# A nanobody against the strands of a DUF2218 protein

The nanobody covered a patch of beta strands and adjoining loops on its target, a DUF2218 domain-containing protein from Alphaproteobacteria. Small hydrophobic side chains lay there among polar and charged ones.

Target sequence: MSEPVTLLAEARVETPAASRYLAQLCKHWSHKFPETVFSPERGVVPFGEGRSATFEADAEGLTLRVAAPDLARLTRLEAVVAEHLTRFAARENLGGIAWTRLA

Starting nanobody: QVQLQESGGGLVQPGGSLRLSCAASGFTSDDYAMGWVRQAPGEGREWVSAIFLKIGSTYYADSVKGRFTIARDNVKNTLYLLMDSLKSDDTAVYYCARVTYPVRRGEPLRIYWGQGTQVTVSS

Here is the predicted structure of the unmutated complex.
Amino acid sequence: MSEPVTLLAEARVETPAASRYLAQLCKHWSHKFPETVFSPERGVVPFGEGRSATFEADAEGLTLRVAAPDLARLTRLEAVVAEHLTRFAARENLGGIAWTRLA
Amino acid sequence: QVQLQESGGGLVQPGGSLRLSCAASGFTSDDYAMGWVRQAPGEGREWVSAIFLKIGSTYYADSVKGRFTIARDNVKNTLYLLMDSLKSDDTAVYYCARVTYPVRRGEPLRIYWGQGTQVTVSS
């Protein structure tokens, strides 16, 4: 039986504080997921079992990607990542986070 | 096929310097991170430094900032960690690591590890 194919989803959020949110997200998860690594512009959080998040920051915004081995876990990661970003960015009042599933 | 091979570890006195090298082979070129993770006896693994190769941005753990420098030789496909002002707390096995991102459906995130090289800082 074939193993599940890794699924990806991506979202983009406009903000002048992208690098700060990237660092907050990665630092938060680095306590439980010590293989987490990030710079001001890139971040990687390996959650294990084929699940991960990656982040890319530029001057205009933050790109979020999540990966998972099936749709249920992908949907959960979308929710978890969006919820954490919304919490860290509460003062900025970001709009809703819209995910696009990648082919 | 894919390989990471570390070298350059050893025994040094406090205040000394070392240069670690990591030769990489068998990887396809994509957006990825590469760097150094250390593990002291009885401790978990901790990223010491990394570089995100596509954009050249770097990471340093607070404990090594100003003392360690990561550098890449793209011609030799070799990653270096230049370690200055070494302290006893830097004693650990140092692993070269490469993180390959999922860039399209079907490619999971992967972390590749070298075998490790021992760095011991002792009087």

Numbering runs sequentially along each chain rather than by an antibody scheme. The binder's CDR2 lay along target V37 to R42, while CDR3 reached across target V44, P46 and T54 toward the target's termini. Framework W47 sat against target E35 and V37.

Nothing was tested at the bench: all structures and effects on binding were predictions. Each mutant was built on, and compared with, the best design so far, the incumbent.

## 1. F52E and I55Q

Both edits fell in CDR2, where F52 rested on target V37, F38, S39 and R42, and I55 on target E41 and R42. The prediction was that, with these edits, the nanobody would bind far worse. No reliable placement emerged. Polar replacements probably covered this strand poorly, though either could have been responsible.

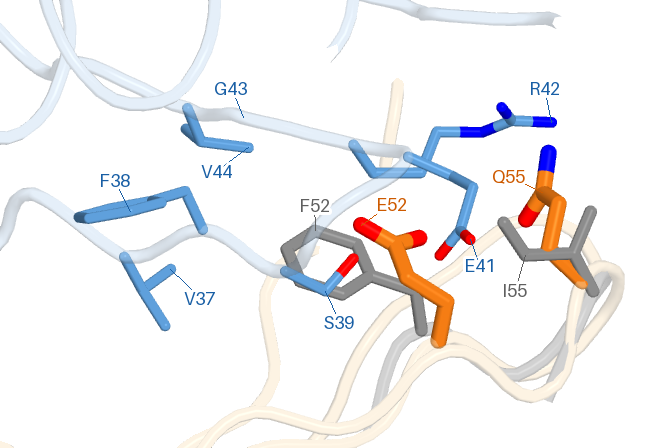
F52E and I55Q laid onto the earlier pose near target V37, F38, E41 and R42, with old side chains gray, new ones orange and target residues blue. The close-ups each come from a single predicted structure, whose polar contacts are dashed; the description keeps to bonds found in a majority of the models.

## 2. F52M and P108L

Methionine replaced the ring lying over target V37 to S39, and leucine replaced CDR3's P108, which grazed target T6. This mutant showed greatly reduced predicted binding. Its position on the target was uncertain. A flexible chain may be a poor substitute for a flat ring, or losing proline may have loosened CDR3.

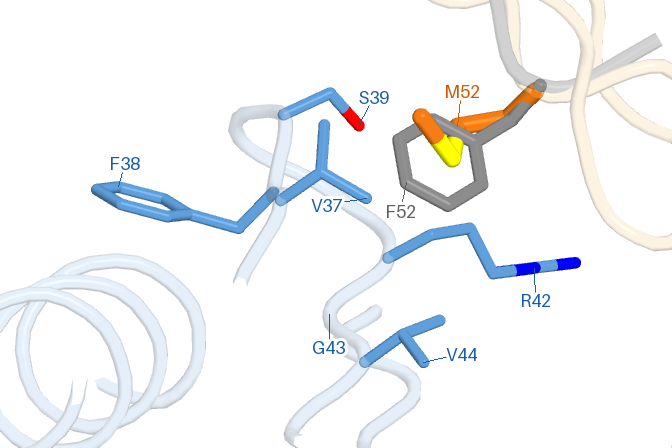
F52M laid onto the earlier pose beside target V37, F38, S39 and R42.

## 3. D31Q

D31, in CDR1, formed a salt bridge with target R42. Between the incumbent and D31Q, neither was the better predicted binder, so the incumbent stayed. Q31 found no lasting partner, and framework W113 lost its contact with target E35. The bridge apparently contributed little, as is common where water competes for both charges.

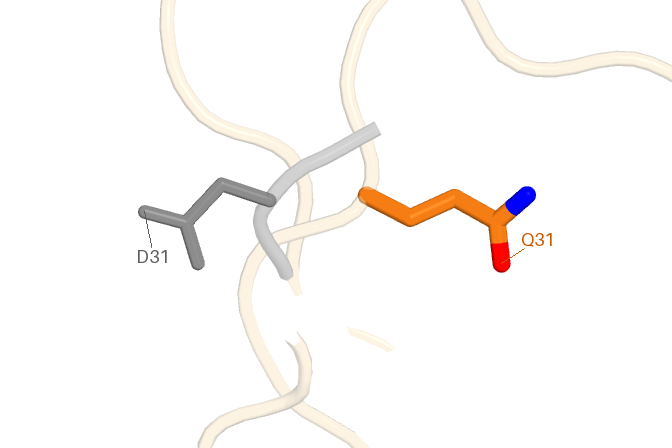
D31Q, with the old binder laid onto the new pose and no target residue near enough to draw.

## 4. Y59V and L109Y

CDR2's Y59 leaned on target F38, and CDR3's L109 on target P46 and S52. The mutant was expected to bind far less tightly than the incumbent. No trustworthy contacts could be read from it. Shrinking one side chain could have left a gap, and enlarging the other could have caused crowding.

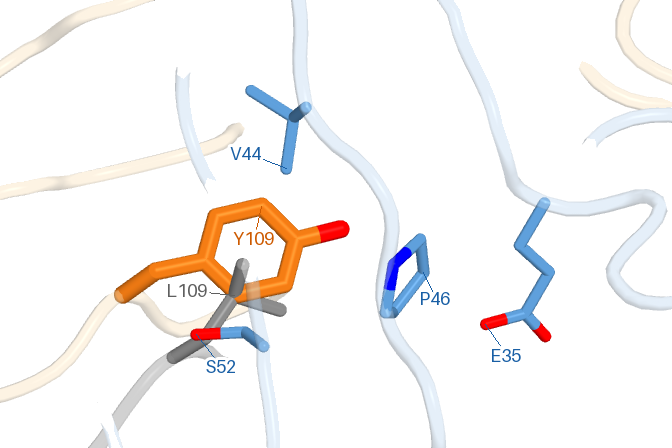
L109Y among target E35, V44, P46 and S52.

## 5. R104I and I111N

Within CDR3, R104 brushed target L8, while I111 nestled against target E35 and P46. With both replaced, the nanobody was predicted to bind far worse. It had no well-defined docking. I111N seemed the likelier cause because isoleucine had made the closer contact, but the pair could not establish that.

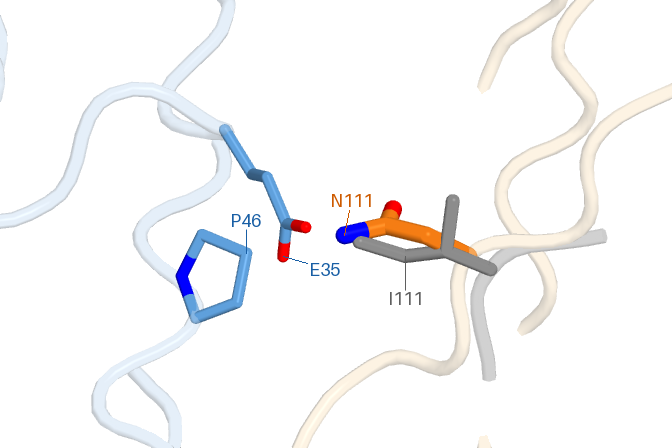
I111N laid onto the earlier pose beside target E35 and P46.

## 6. I111N

Here only the isoleucine against target E35 and P46 changed. The mutant showed sharply reduced computed binding. Again the complex was poorly defined, so this edit sufficed without R104I. Isoleucine probably shielded the proline ring and the glutamate's methylenes, surfaces that offer an amide no hydrogen bonds.

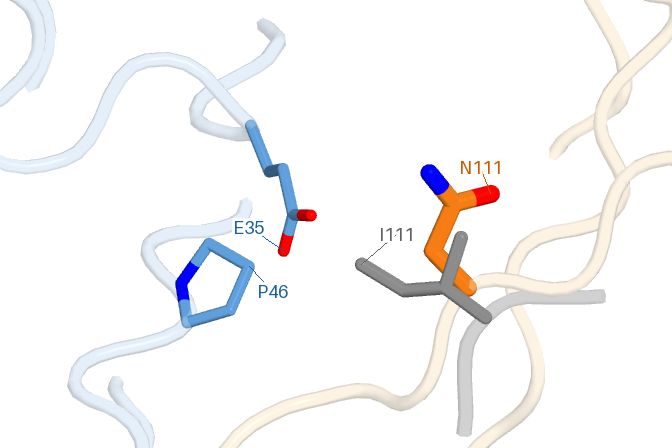
The single edit I111N on the earlier pose, with target E35 and P46.

## 7. L53A

L53 lay in CDR2 with no persistent target contact. Of the incumbent and L53A, the better predicted binder was the mutant, which became the incumbent. A53 made no regular contact either, so the contacts did not explain the gain. A smaller side chain may have let the loop settle around its neighbour F52.

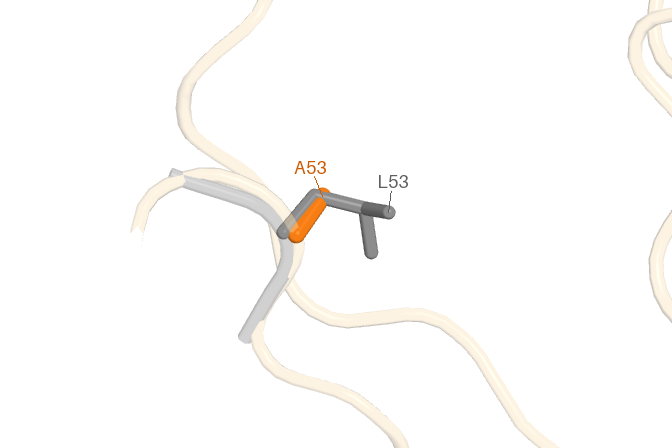
L53A, with no target residue near enough to draw.

## 8. D31N and M34I

Both edits lay in CDR1, where D31 paired with target R42 and M34 had no lasting target contact. The mutant was expected to bind more tightly than the incumbent, and both edits were carried forward.

Neither new residue held on to the target. Elsewhere, binder W47 gained a hydrogen bond to the backbone of target T36 and binder F52 reached target V44, while binder Y59 and L109 let go of target V37 and S52, respectively. A subtle reseating may have helped, though neither edit could be credited alone.

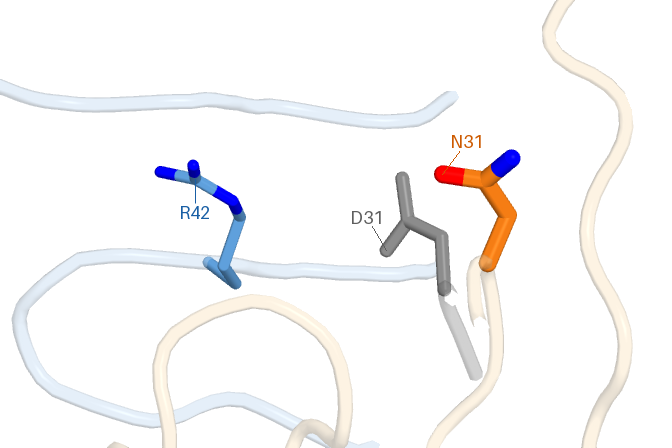
D31N beside target R42.

## 9. F52A and R105I

F52 now spanned target V37, F38, S39, R42 and V44, while CDR3's R105 lay against target V5 and A103. With these edits made, binding was predicted to be far worse. The mutant could not be placed with confidence. Removing the ring probably left a hollow in the interface, although R105I may have contributed.

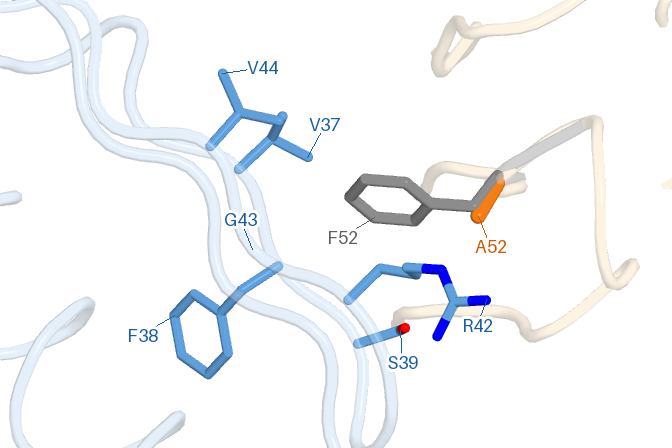
F52A laid onto the earlier pose over target V37, F38, R42 and V44.

## 10. F52Y and T58D

Tyrosine added a hydroxyl to the ring over target V37 and V44, and aspartate replaced CDR2's T58, which skimmed target S39 and P40. The mutant showed much weaker modelled binding. No dependable arrangement emerged. The hydroxyl may have lacked room, or the new charge may have been unwelcome near target E41.

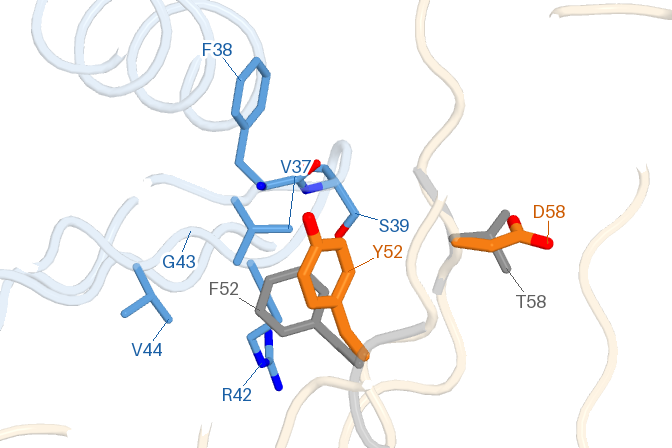
F52Y and T58D laid onto the earlier pose, with target V37, F38, S39 and V44.

## 11. L109Y

This time L109, which rested on target P46, changed alone. Of the two designs, the incumbent was by far the better predicted binder. The mutant's binding geometry was unresolved, but tyrosine was plausibly too bulky for leucine's place. That could also account for mutant 4, leaving the effect of Y59V unknown.

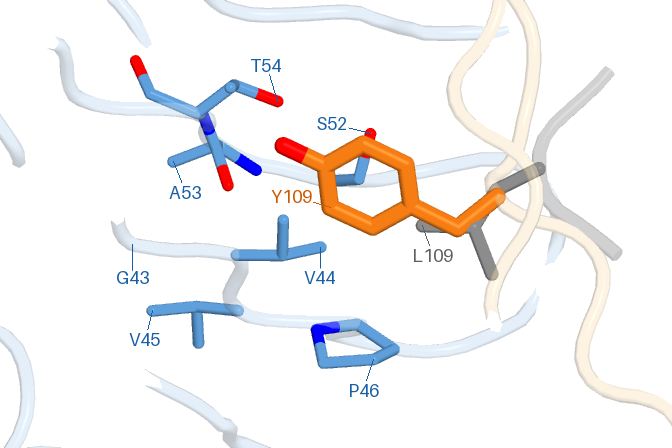
L109Y laid onto the earlier pose among target V44, P46, S52 and T54.

## 12. V103D and L109S

CDR3's V103 lightly touched target L8, R65 and L102, while L109 covered target P46. The mutant was expected to bind much less tightly than the incumbent.

D103 only grazed target L8, and S109 target V44 and S52. Binder F52 lost target V44, and binder R105 lost target V5 and A103. New contacts from binder V99, P102 and G106 to target V44, A67 and T6, respectively, did not compensate. Either polar replacement may have shifted CDR3 by removing hydrophobic support.

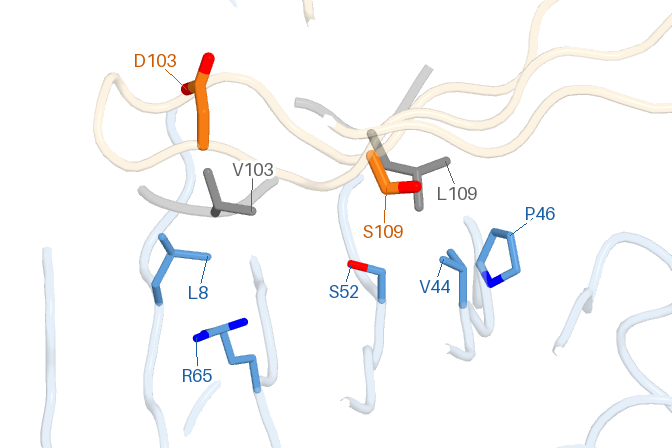
L109S and V103D with target L8, V44, P46, S52 and R65.

## 13. F52I and T58L

Aliphatic side chains replaced F52, over the target's V37 to V44 stretch, and T58, at the edge of target S39 and P40. So edited, the nanobody was predicted to bind far worse. Its orientation was uncertain. Hydrophobicity alone may not satisfy position 52, though T58L clouded that reading.

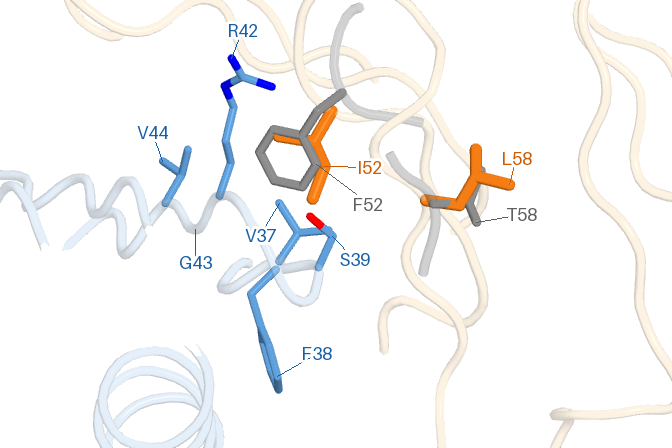
F52I and T58L with target V37, F38, S39, R42 and V44.

## 14. Y101N

CDR3's Y101 lay across target V44 and T54. The Y101N mutant showed a large fall in predicted binding. No convincing complex formed in the calculation. Asparagine was probably too short and polar to cover the methyl groups of these strand residues as the ring had.

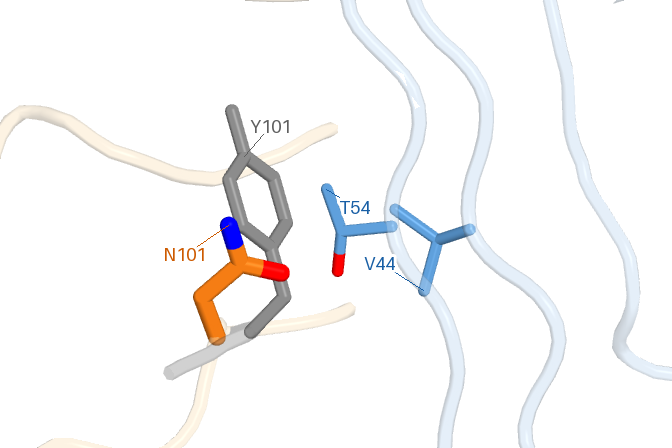
Y101N laid onto the earlier pose beside target V44 and T54.

## 15. S29G and Y59N

CDR1's S29 had no regular target partner, and CDR2's Y59 leaned on target F38. Between this mutant and the incumbent, the prediction favored the mutant, and both edits were kept.

N59 retained the contact with target F38, hydrogen-bonded to its backbone and also met target S39. A short amide suits an accessible strand backbone, making this an attractive explanation. G29 still had no steady contact, but might have helped through loop conformation.

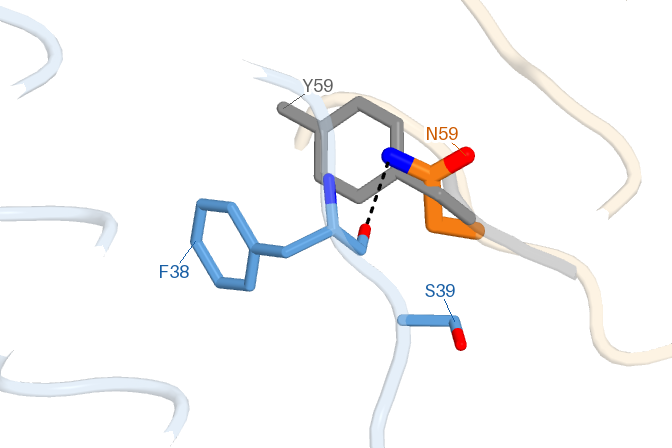
Y59N beside target F38 and S39.

## 16. F52I and R105E

Isoleucine again replaced the ring over target V37 and V44, while glutamate reversed the charge of R105, beside target V5 and A103. The mutant was expected to bind far less tightly than the incumbent. Its contacts could not be assigned reliably. Sharing F52I with mutant 13 pointed toward the missing ring, without excluding an effect of charge.

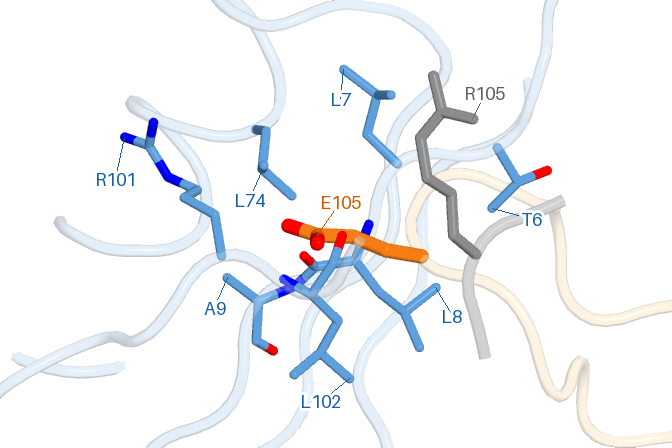
R105E laid onto the earlier pose near target T6, L7, L8, R101 and L102.

## 17. S57T and R104V

CDR2's S57 hydrogen-bonded to target S39 and E41, and R104 brushed target L8. With both edits, the nanobody was predicted to bind about equally well, and neither was kept.

T57 preserved the hydrogen bonds and added packing against target S39, E41 and R42. V104 still only skimmed target L8, and binder L109 regained target S52. Keeping the hydroxyl probably mattered more than the extra packing.

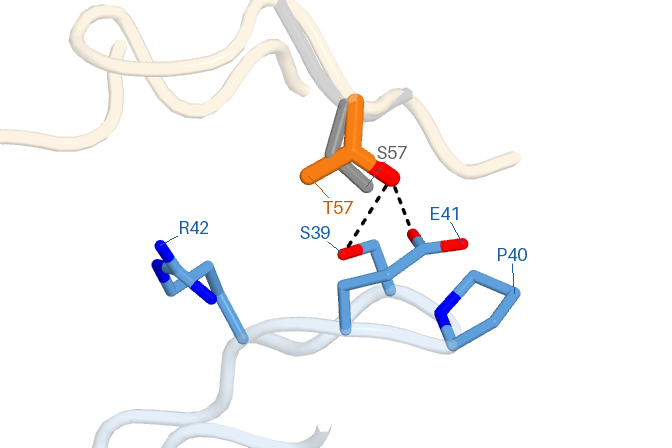
S57T beside target S39, P40, E41 and R42.

## 18. V103I and R105V

V103 sat loosely by target L8, R65 and L102, and R105 against target V5 and A103. The mutant showed essentially unchanged computed binding, so the incumbent stayed. I103 kept the same glancing contacts, while V105 rested on target L102 and A103. Arginine's charge therefore seemed dispensable here.

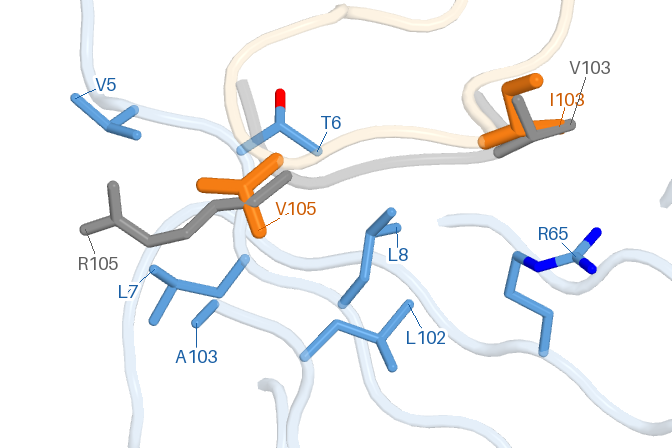
R105V and V103I with target V5, L8, R65, L102 and A103.

## 19. V103I

Alone, V103I lengthened the side chain bordering target L8, R65 and L102. Neither mutant nor incumbent was the better predicted binder, and the edit was dropped. The contacts remained slight, suggesting that the added carbon buried little useful surface.

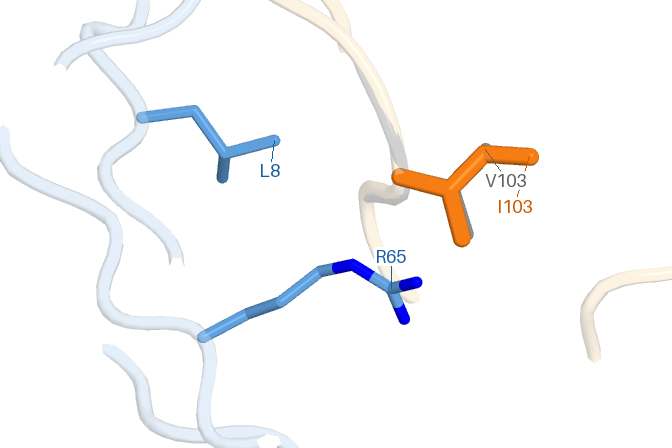
V103I beside target L8 and R65.

## The resulting design

The best design was mutant 15, carrying S29G, D31N, M34I, L53A and Y59N. It was predicted to bind far better than the start, with a confidently modelled interface.

Final nanobody: QVQLQESGGGLVQPGGSLRLSCAASGFTGDNYAIGWVRQAPGEGREWVSAIFAKIGSTNYADSVKGRFTIARDNVKNTLYLLMDSLKSDDTAVYYCARVTYPVRRGEPLRIYWGQGTQVTVSS

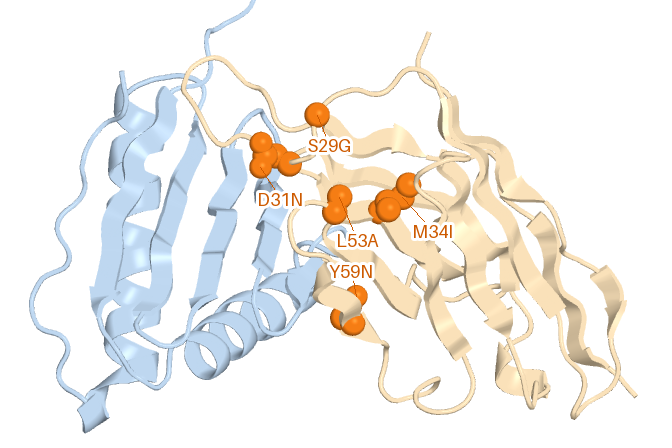
The final complex, with the target pale blue, the binder pale orange and side chains that differ from the start as orange spheres.

## What this target wants

The predictions favored hydrophobic cover from CDR3: binder Y101 over target V44 and T54, with binder L109 and I111 around target P46. Single edits argued against asparagine at 101 or 111 and against bulky tyrosine at 109. Phenylalanine also appeared preferred at binder position 52, over the target's V37 to V44 stretch. Every mutant replacing it fared far worse, although each carried another edit.

Around that core, the favored designs placed short polar side chains at hydrogen-bonding sites: a hydroxyl at binder 57 for target S39 and E41, and asparagine at 59, introduced with G29, for the backbone of target F38. Binder W47 and G106 also bonded to target backbone, but were never varied.

Away from direct contact, the predictions favored alanine at binder 53 and N31 together with I34, with no need for a salt bridge to target R42. Binder positions 103 to 105 tolerated the aliphatic swaps of mutants 17 to 19 without gain. What the predictions most consistently disfavored was changing the shape or polarity of the hydrophobic side chains covering the target's strands.